# Substitutions in a nanobody against an Asp23/Gls24 family protein

The target is an Asp23/Gls24 family envelope stress response protein from Chloroflexota, or possibly one domain of it.

Target sequence: MSETNPLGNIFVSHRAIASIAHMAAIESYGVVGLAAKNLAEDLANKIVKDPSKGVEVEFKDDGIIVDLYIIVEYGTRIKMVTSSVAENVRYQIEKWLELPVKEVNVHVRGLRISDTD

Starting nanobody, numbered sequentially along the chain: QVQLVESGGGLVQTGGSLRLSCAASGRTFSNGDVGWFRQAPGKEREFVSSINWSLGITFYANSVKGRFTISRDNAKNTVYLQMNSLKAEDTAVYYCAAAGPNRPRPFREETFDYWGQGTQVTVSS

In silico complex, binder last:
Amino acid sequence: MSETNPLGNIFVSHRAIASIAHMAAIESYGVVGLAAKNLAEDLANKIVKDPSKGVEVEFKDDGIIVDLYIIVEYGTRIKMVTSSVAENVRYQIEKWLELPVKEVNVHVRGLRISDTD
Amino acid sequence: QVQLVESGGGLVQTGGSLRLSCAASGRTFSNGDVGWFRQAPGKEREFVSSINWSLGITFYANSVKGRFTISRDNAKNTVYLQMNSLKAEDTAVYYCAAAGPNRPRPFREETFDYWGQGTQVTVSS
């Protein structure tokens, strides 16, 4: 089934939106990477490279809902990280596509200890 | 300055295929978007497809989705538009366009800074 976006004449795929969201998330401070939603298919804390595995997009009325599943660096303030990710994801999607974002839901799937000092 | 050269246009029957090429003179694309627009006689120029050079993210007009495929060849510094299942309404001059990096809305004419001279595609019934 073809994805439809509120811009009417332009097709924007789930994959395109997921790619933008993935990029915005991994650029955010404190994010180690993304993880799959379904823990039964992937081991906990496994970082995925395919944007479609760590980002879910749902089309609503004239906007979208985005769910991201992230792995956060141990020792960071988790609520600050998730808020920052949500803001950056919304900003990049709206800037790139002129597509209204209704919600950005950030789910922490795991913590990682990054390399020290 | 970037100089864009389109090729691959021509006359084809309904249901046929053509592949358009867009090459930049002497330089790689700037990690921005490269797109195709078209203009039929008496009509406004319209968006067809675009691809982000570095990320590979693609966009299509709804009228061509499923029939046209945009792709890139980094080694040849070339963007392709594979046009399948051509219809009479696809008849137009097709323009290649390129944008610098970090330009939003890669489906709007205003996003693109550089334009080729166009190549004619004619689909006969």

Every structure and outcome described here comes from computational prediction rather than measurement.

## 1. Arg105→Glu

Arg105→Glu, in CDR3 of the starting nanobody, is predicted to be very harmful. In this parent, Arg105 forms a salt bridge with target Glu98 and a backbone-to-backbone hydrogen bond with target Trp96. The variant has no reliable placement on the target, plausibly because glutamate turns attraction to Glu98 into repulsion.

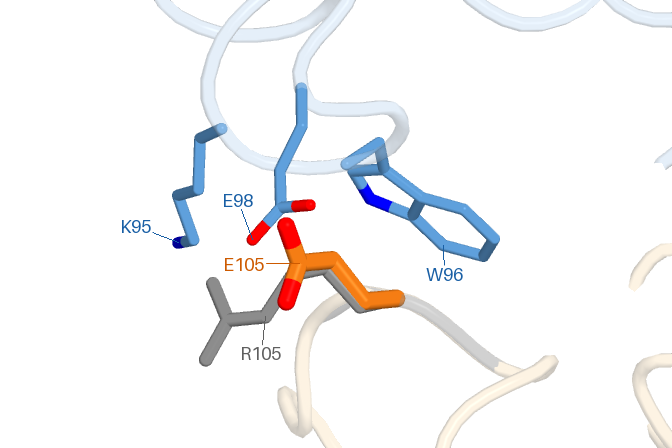
Arg105→Glu overlaid on the parent's pose near target Lys95, Trp96 and Glu98, with the old side chain gray, the new one orange and target residues blue. Dashes in these pictures mark polar contacts in a single prediction; the text follows the consensus of the predictions, so the two can differ.

## 2. Ile57→Pro/Arg108→Leu

Ile57→Pro/Arg108→Leu is predicted to do serious harm. Ile57 in CDR2 rests against the target's helical Ala16 and Ser19, while Arg108 in CDR3 also pairs with target Glu98. Proline restricts the backbone and leucine removes a charge, so either could explain why no convincing complex emerges.

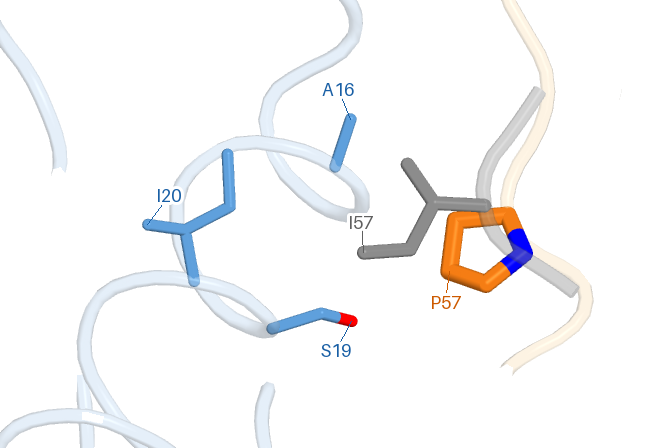
Ile57→Pro superimposed on the parent's pose beside target Ala16, Ser19 and Ile20.

## 3. Arg108→Gly

For Arg108→Gly, the prediction is strongly harmful. Glycine cannot form the salt bridge with target Glu98, and the binding mode becomes uncertain. Arg105 is apparently not enough to hold this acidic loop residue alone, though added flexibility may also matter.

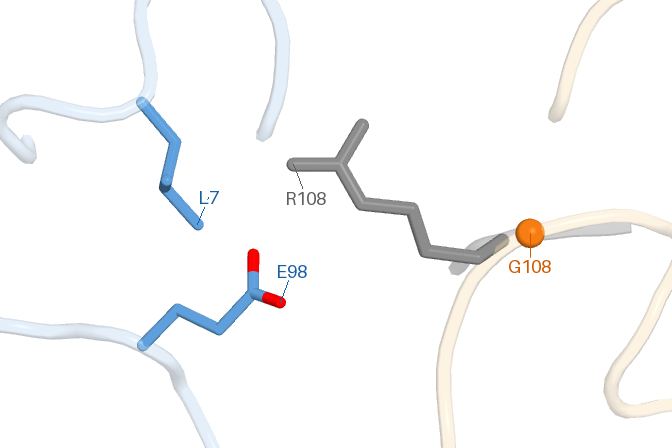
Arg108→Gly overlaid on the parent's pose near target Leu7 and Glu98.

## 4. Pro104→Trp/Phe107→Glu

Pro104→Trp/Phe107→Glu, both in CDR3, is predicted to be highly harmful. Pro104 lies against target Lys95, and Phe107 covers a hydrophobic patch formed by target Leu7, Ile10 and Leu97. The variant yields no dependable pose. The bulky tryptophan, the charge facing that patch, or both may be responsible.

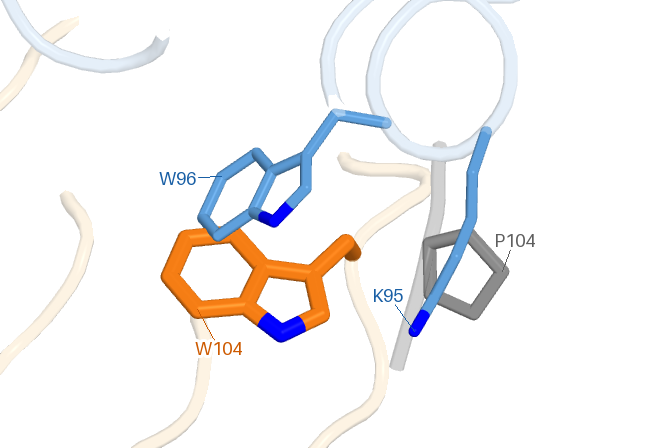
Pro104→Trp superimposed on the parent's pose next to target Lys95 and Trp96.

## 5. Asp33→Ala

Asp33→Ala in CDR1 is predicted to be helpful. The aspartate only grazes target Trp96, and alanine makes no consistent target contact, so new contacts at this position do not explain the gain. Removing a carboxylate beside an aromatic ring may lower the cost of excluding water. This variant becomes the parent.

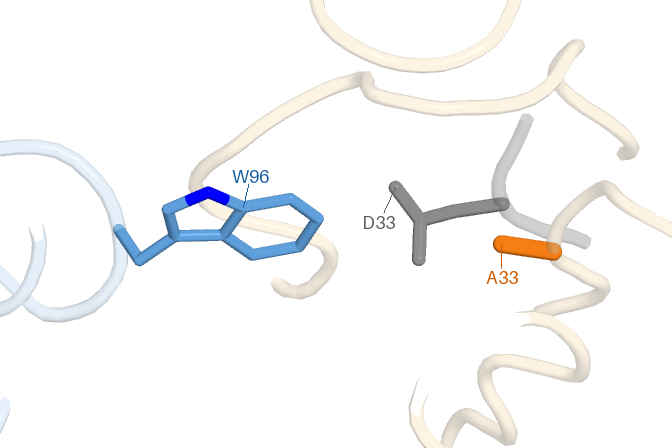
Asp33→Ala beside target Trp96.

## 6. Phe107→Arg/Arg108→Lys

Phe107→Arg/Arg108→Lys is predicted to be severely harmful. It places a charge where the phenyl ring meets target Ile10 and Leu97, and shortens the side chain reaching target Glu98. No trustworthy complex results. Lysine keeps the positive charge, but this pair cannot show whether it would serve alone.

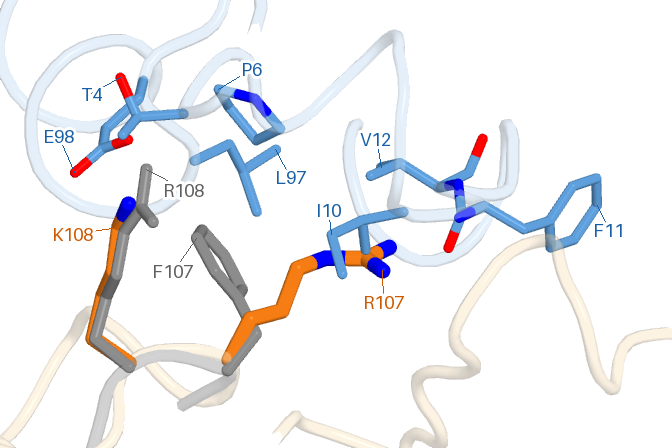
Phe107→Arg/Arg108→Lys overlaid on the parent's pose near target Ile10, Leu97 and Glu98.

## 7. Ile57→Val

With Ile57→Val, the predicted effect is helpful. In the current parent, Ile57 contacts target Ala16, whereas valine lies against both Arg15 and Ala16. The shorter side chain is still branched and hydrophobic, and may let CDR2 sit more snugly on this helix. Val57 joins Ala33 in the parent.

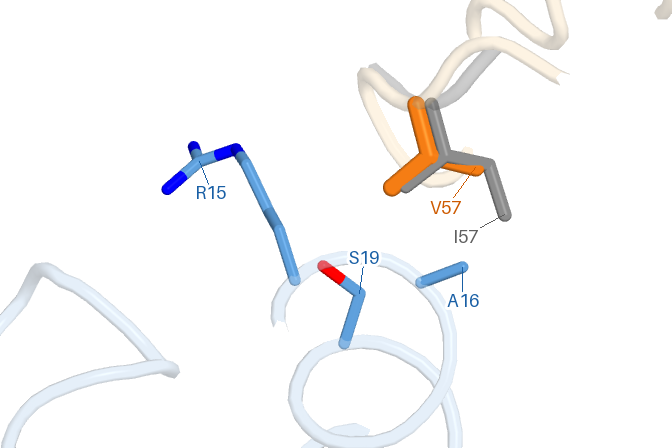
Ile57→Val against target Arg15, Ala16 and Ser19.

## 8. Phe59→Glu/Arg108→Val

The combination Phe59→Glu/Arg108→Val is predicted to be very harmful. Phe59 in CDR2 spans target Ala16 and Leu97, nonpolar neighbors poorly suited to a carboxylate. Valine also gives up the salt bridge to target Glu98. The nanobody no longer docks convincingly, and the two effects cannot be separated.

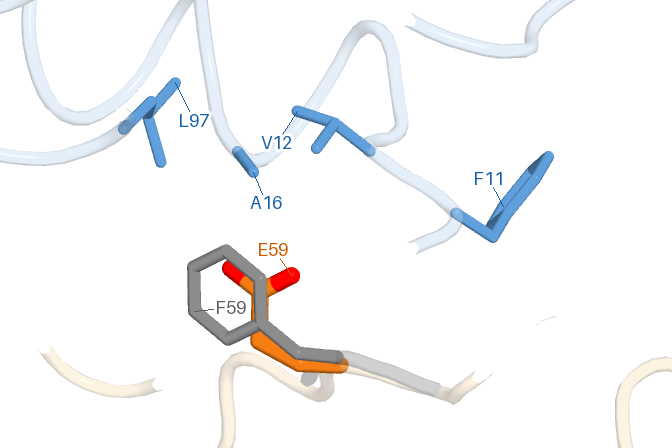
Phe59→Glu superimposed on the parent's pose among target Phe11, Val12, Ala16 and Leu97.

## 9. Arg105→Tyr

Arg105→Tyr is predicted to cause major harm. Besides its bonds to target Trp96 and Glu98, Arg105 in this parent hydrogen-bonds to the backbone of target Lys95. Tyrosine can donate a hydrogen bond but lacks arginine's charge and flexibility, which may be why its pose is unreliable.

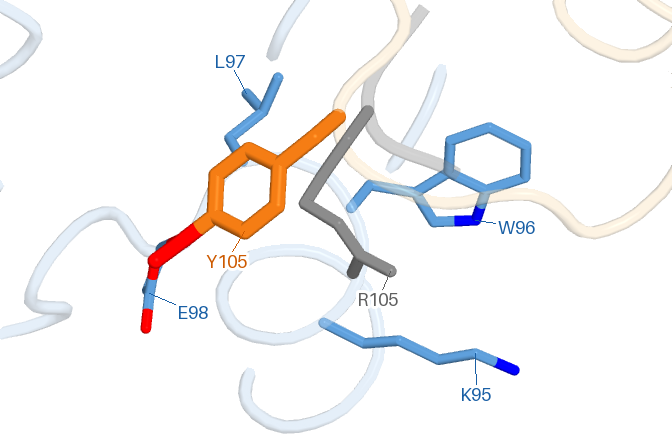
Arg105→Tyr near target Lys95, Trp96, Leu97 and Glu98.

## 10. Arg105→Trp

Arg105→Trp is also predicted to be strongly harmful, with no well-defined complex. The indole offers a broad surface but cannot form a salt bridge with target Glu98. Taken with glutamate and tyrosine, this suggests that the site needs a positive charge more than bulk.

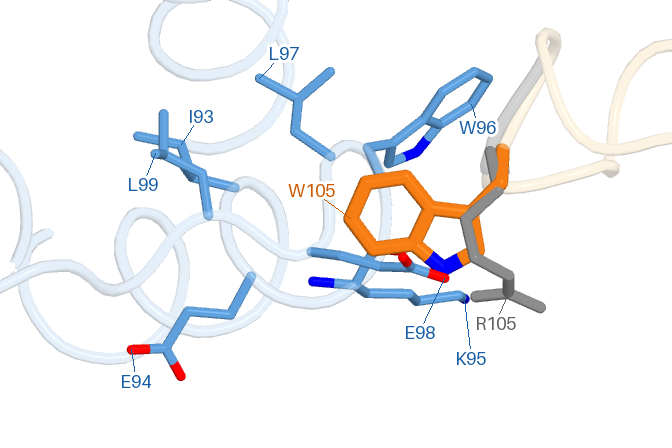
Arg105→Trp overlaid on the parent's pose along target Ile93 through Leu99.

## 11. Pro104→Gly

Predictions for Pro104→Gly show a very harmful effect. Proline nestles against target Lys95 and Trp96, which glycine only brushes. Elsewhere, nanobody Phe59 loses contact with target Ala16, and framework Asn62 with target Phe11. The proline ring probably both supplies surface and stiffens CDR3, helping to position the whole nanobody.

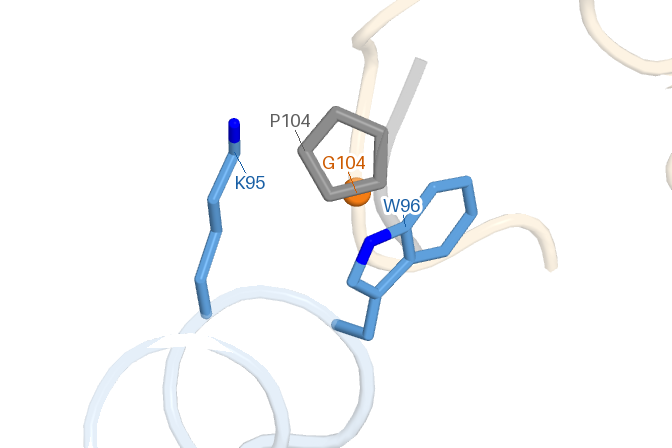
Pro104→Gly beside target Lys95 and Trp96.

## 12. Phe107→Val

Phe107→Val is predicted to be highly harmful. The phenyl ring lies against target Ile10 and Leu97, and with valine no credible pose is found. Hydrophobicity alone seems insufficient, as the side chain probably needs enough reach to cover the patch.

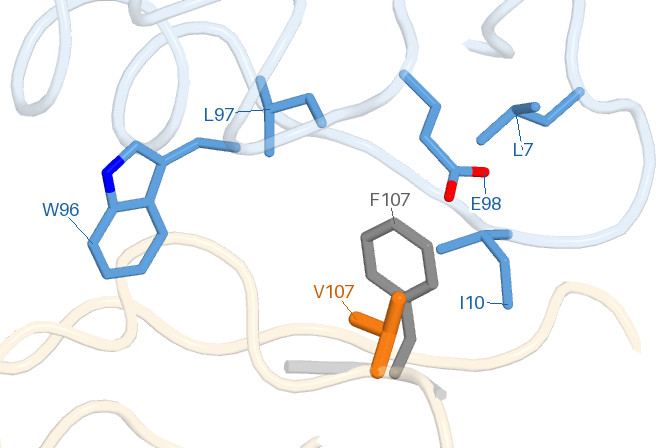
Phe107→Val superimposed on the parent's pose near target Leu7, Ile10, Trp96, Leu97 and Glu98.

## 13. Arg108→Leu

Tested alone, Arg108→Leu is predicted to be severely harmful. A complex is still modelled, but the salt bridge to target Glu98 dwindles to a glancing contact. Leucine mimics arginine's aliphatic stem, so the result points to the charged tip as the useful part.

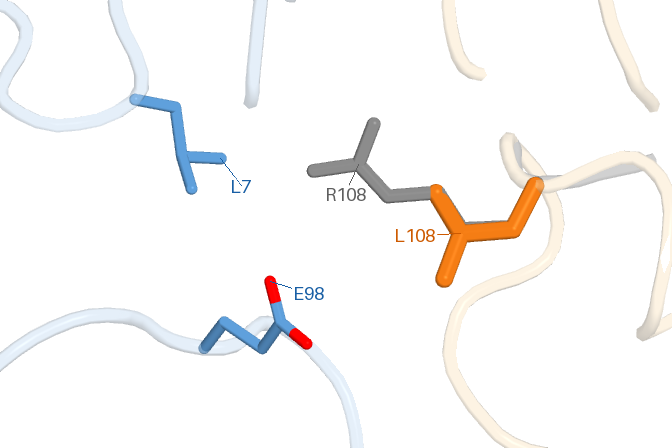
Arg108→Leu near target Leu7 and Glu98.

## 14. Asn102→Arg

Asn102→Arg in CDR3 is predicted to be harmless, leaving the design about level with the parent. Asparagine skims target Trp96, while arginine forms a new salt bridge with target Glu27. The contacts do not explain the lack of gain, though salt bridges exposed to water often add little. The parent keeps Asn102.

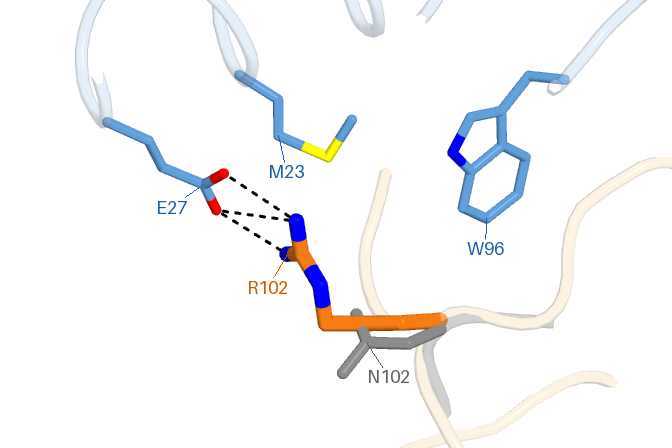
Arg102 replacing asparagine near target Met23, Glu27 and Trp96.

## 15. Arg108→Ser

The predicted effect of Arg108→Ser is very harmful. Serine makes no lasting contact with the target, so the bridge to Glu98 disappears, and nanobody Phe59 also loses target Ala16. A short polar group seems no better a replacement for the long cation than glycine or leucine.

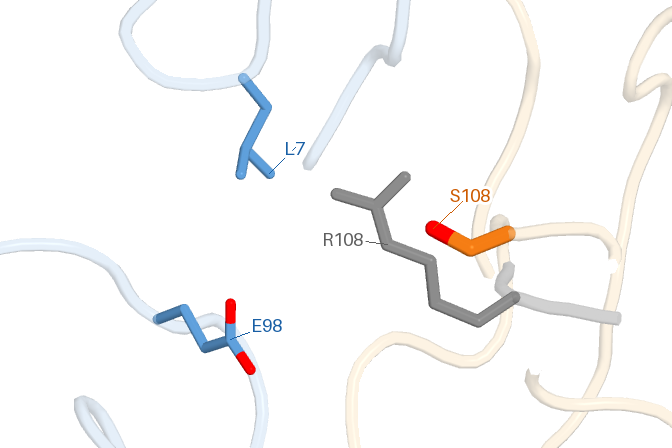
Arg108→Ser near target Leu7 and Glu98.

## 16. Asn52→His/Gly56→Glu

Asn52→His/Gly56→Glu, both in CDR2, is predicted to be helpful. Asn52 has only marginal contact with target Trp96 in the parent, whereas histidine sets its ring against it. Gly56 hardly reaches target Arg15, whereas Glu56 forms a salt bridge with it and a hydrogen bond through its own backbone. Nanobody Asn62 loses contact with target Phe11. Either substitution could account for the gain, and both pass into the parent.

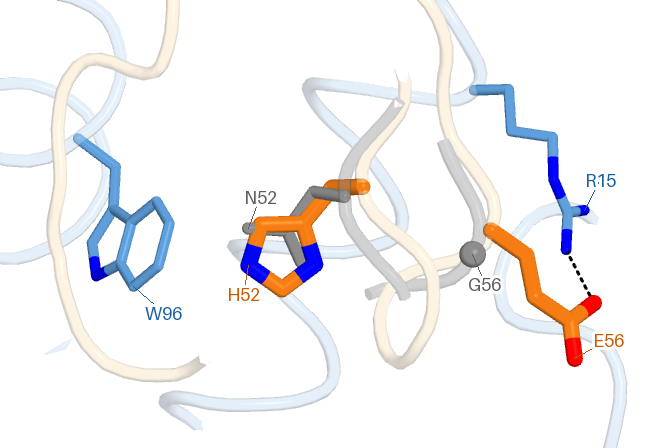
Asn52→His/Gly56→Glu beside target Trp96 and Arg15.

## 17. Arg105→Thr/Phe107→Val

Arg105→Thr/Phe107→Val is predicted to do great harm, and the pose becomes uncertain. Threonine cannot keep the salt bridge to target Glu98, and valine offers less surface to target Leu7, Ile10 and Leu97. Phe107→Val was already damaging alone, so threonine's share is unknown.

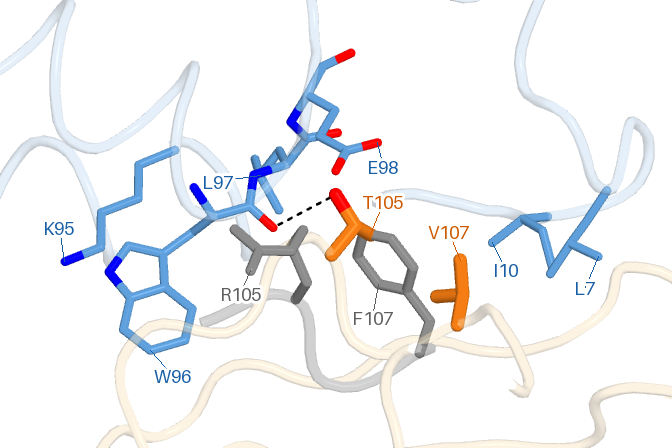
Arg105→Thr/Phe107→Val near target Leu7, Ile10 and Lys95 through Glu98.

## What this target wants from a binder

The best design carries Asp33→Ala/Asn52→His/Gly56→Glu/Ile57→Val. It is predicted to be far better than the starting nanobody, with moderate confidence in the modelled interface.

Final sequence: QVQLVESGGGLVQTGGSLRLSCAASGRTFSNGAVGWFRQAPGKEREFVSSIHWSLEVTFYANSVKGRFTISRDNAKNTVYLQMNSLKAEDTAVYYCAAAGPNRPRPFREETFDYWGQGTQVTVSS

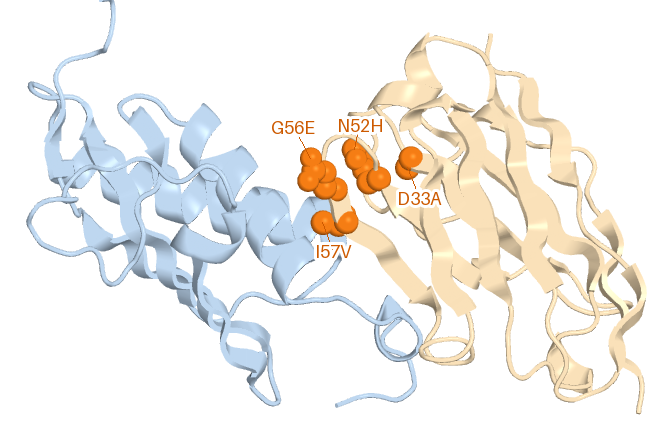
The final complex, with the target pale blue, the nanobody pale orange and side chains that differ from the start as orange spheres.

In CDR3, the predictions favor arginine at both 105 and 108 to pair with target Glu98, a large aromatic at 107 to cover target Leu7, Ile10 and Leu97, and proline at 104 against target Lys95 and Trp96.

In CDR2, they favor a compact hydrophobic residue at 57 beside target Arg15 and Ala16. His52 against target Trp96 and Glu56 opposite target Arg15 are favored as a pair. Phe59, against target Ala16 and Leu97, looks worth keeping, though it was never changed alone. Nearby in CDR1, alanine is preferred to aspartate at 33.

Other modelled contacts remain untested. Nanobody Leu55 touches target Ile20, Met23 and Trp96, and Pro106 also meets Trp96. In the framework, Phe47, Tyr60, Asn62 and Lys65 engage target Gly8 through Phe11, partly by backbone hydrogen bonds.

The predictions argue against removing either positive charge facing target Glu98, shrinking nanobody Phe107 or replacing Pro104 with glycine. Charges at 59 or 107 also look unfavorable, although they were tried only in combinations. An extra salt bridge, as at 102, does not by itself ensure better predicted binding.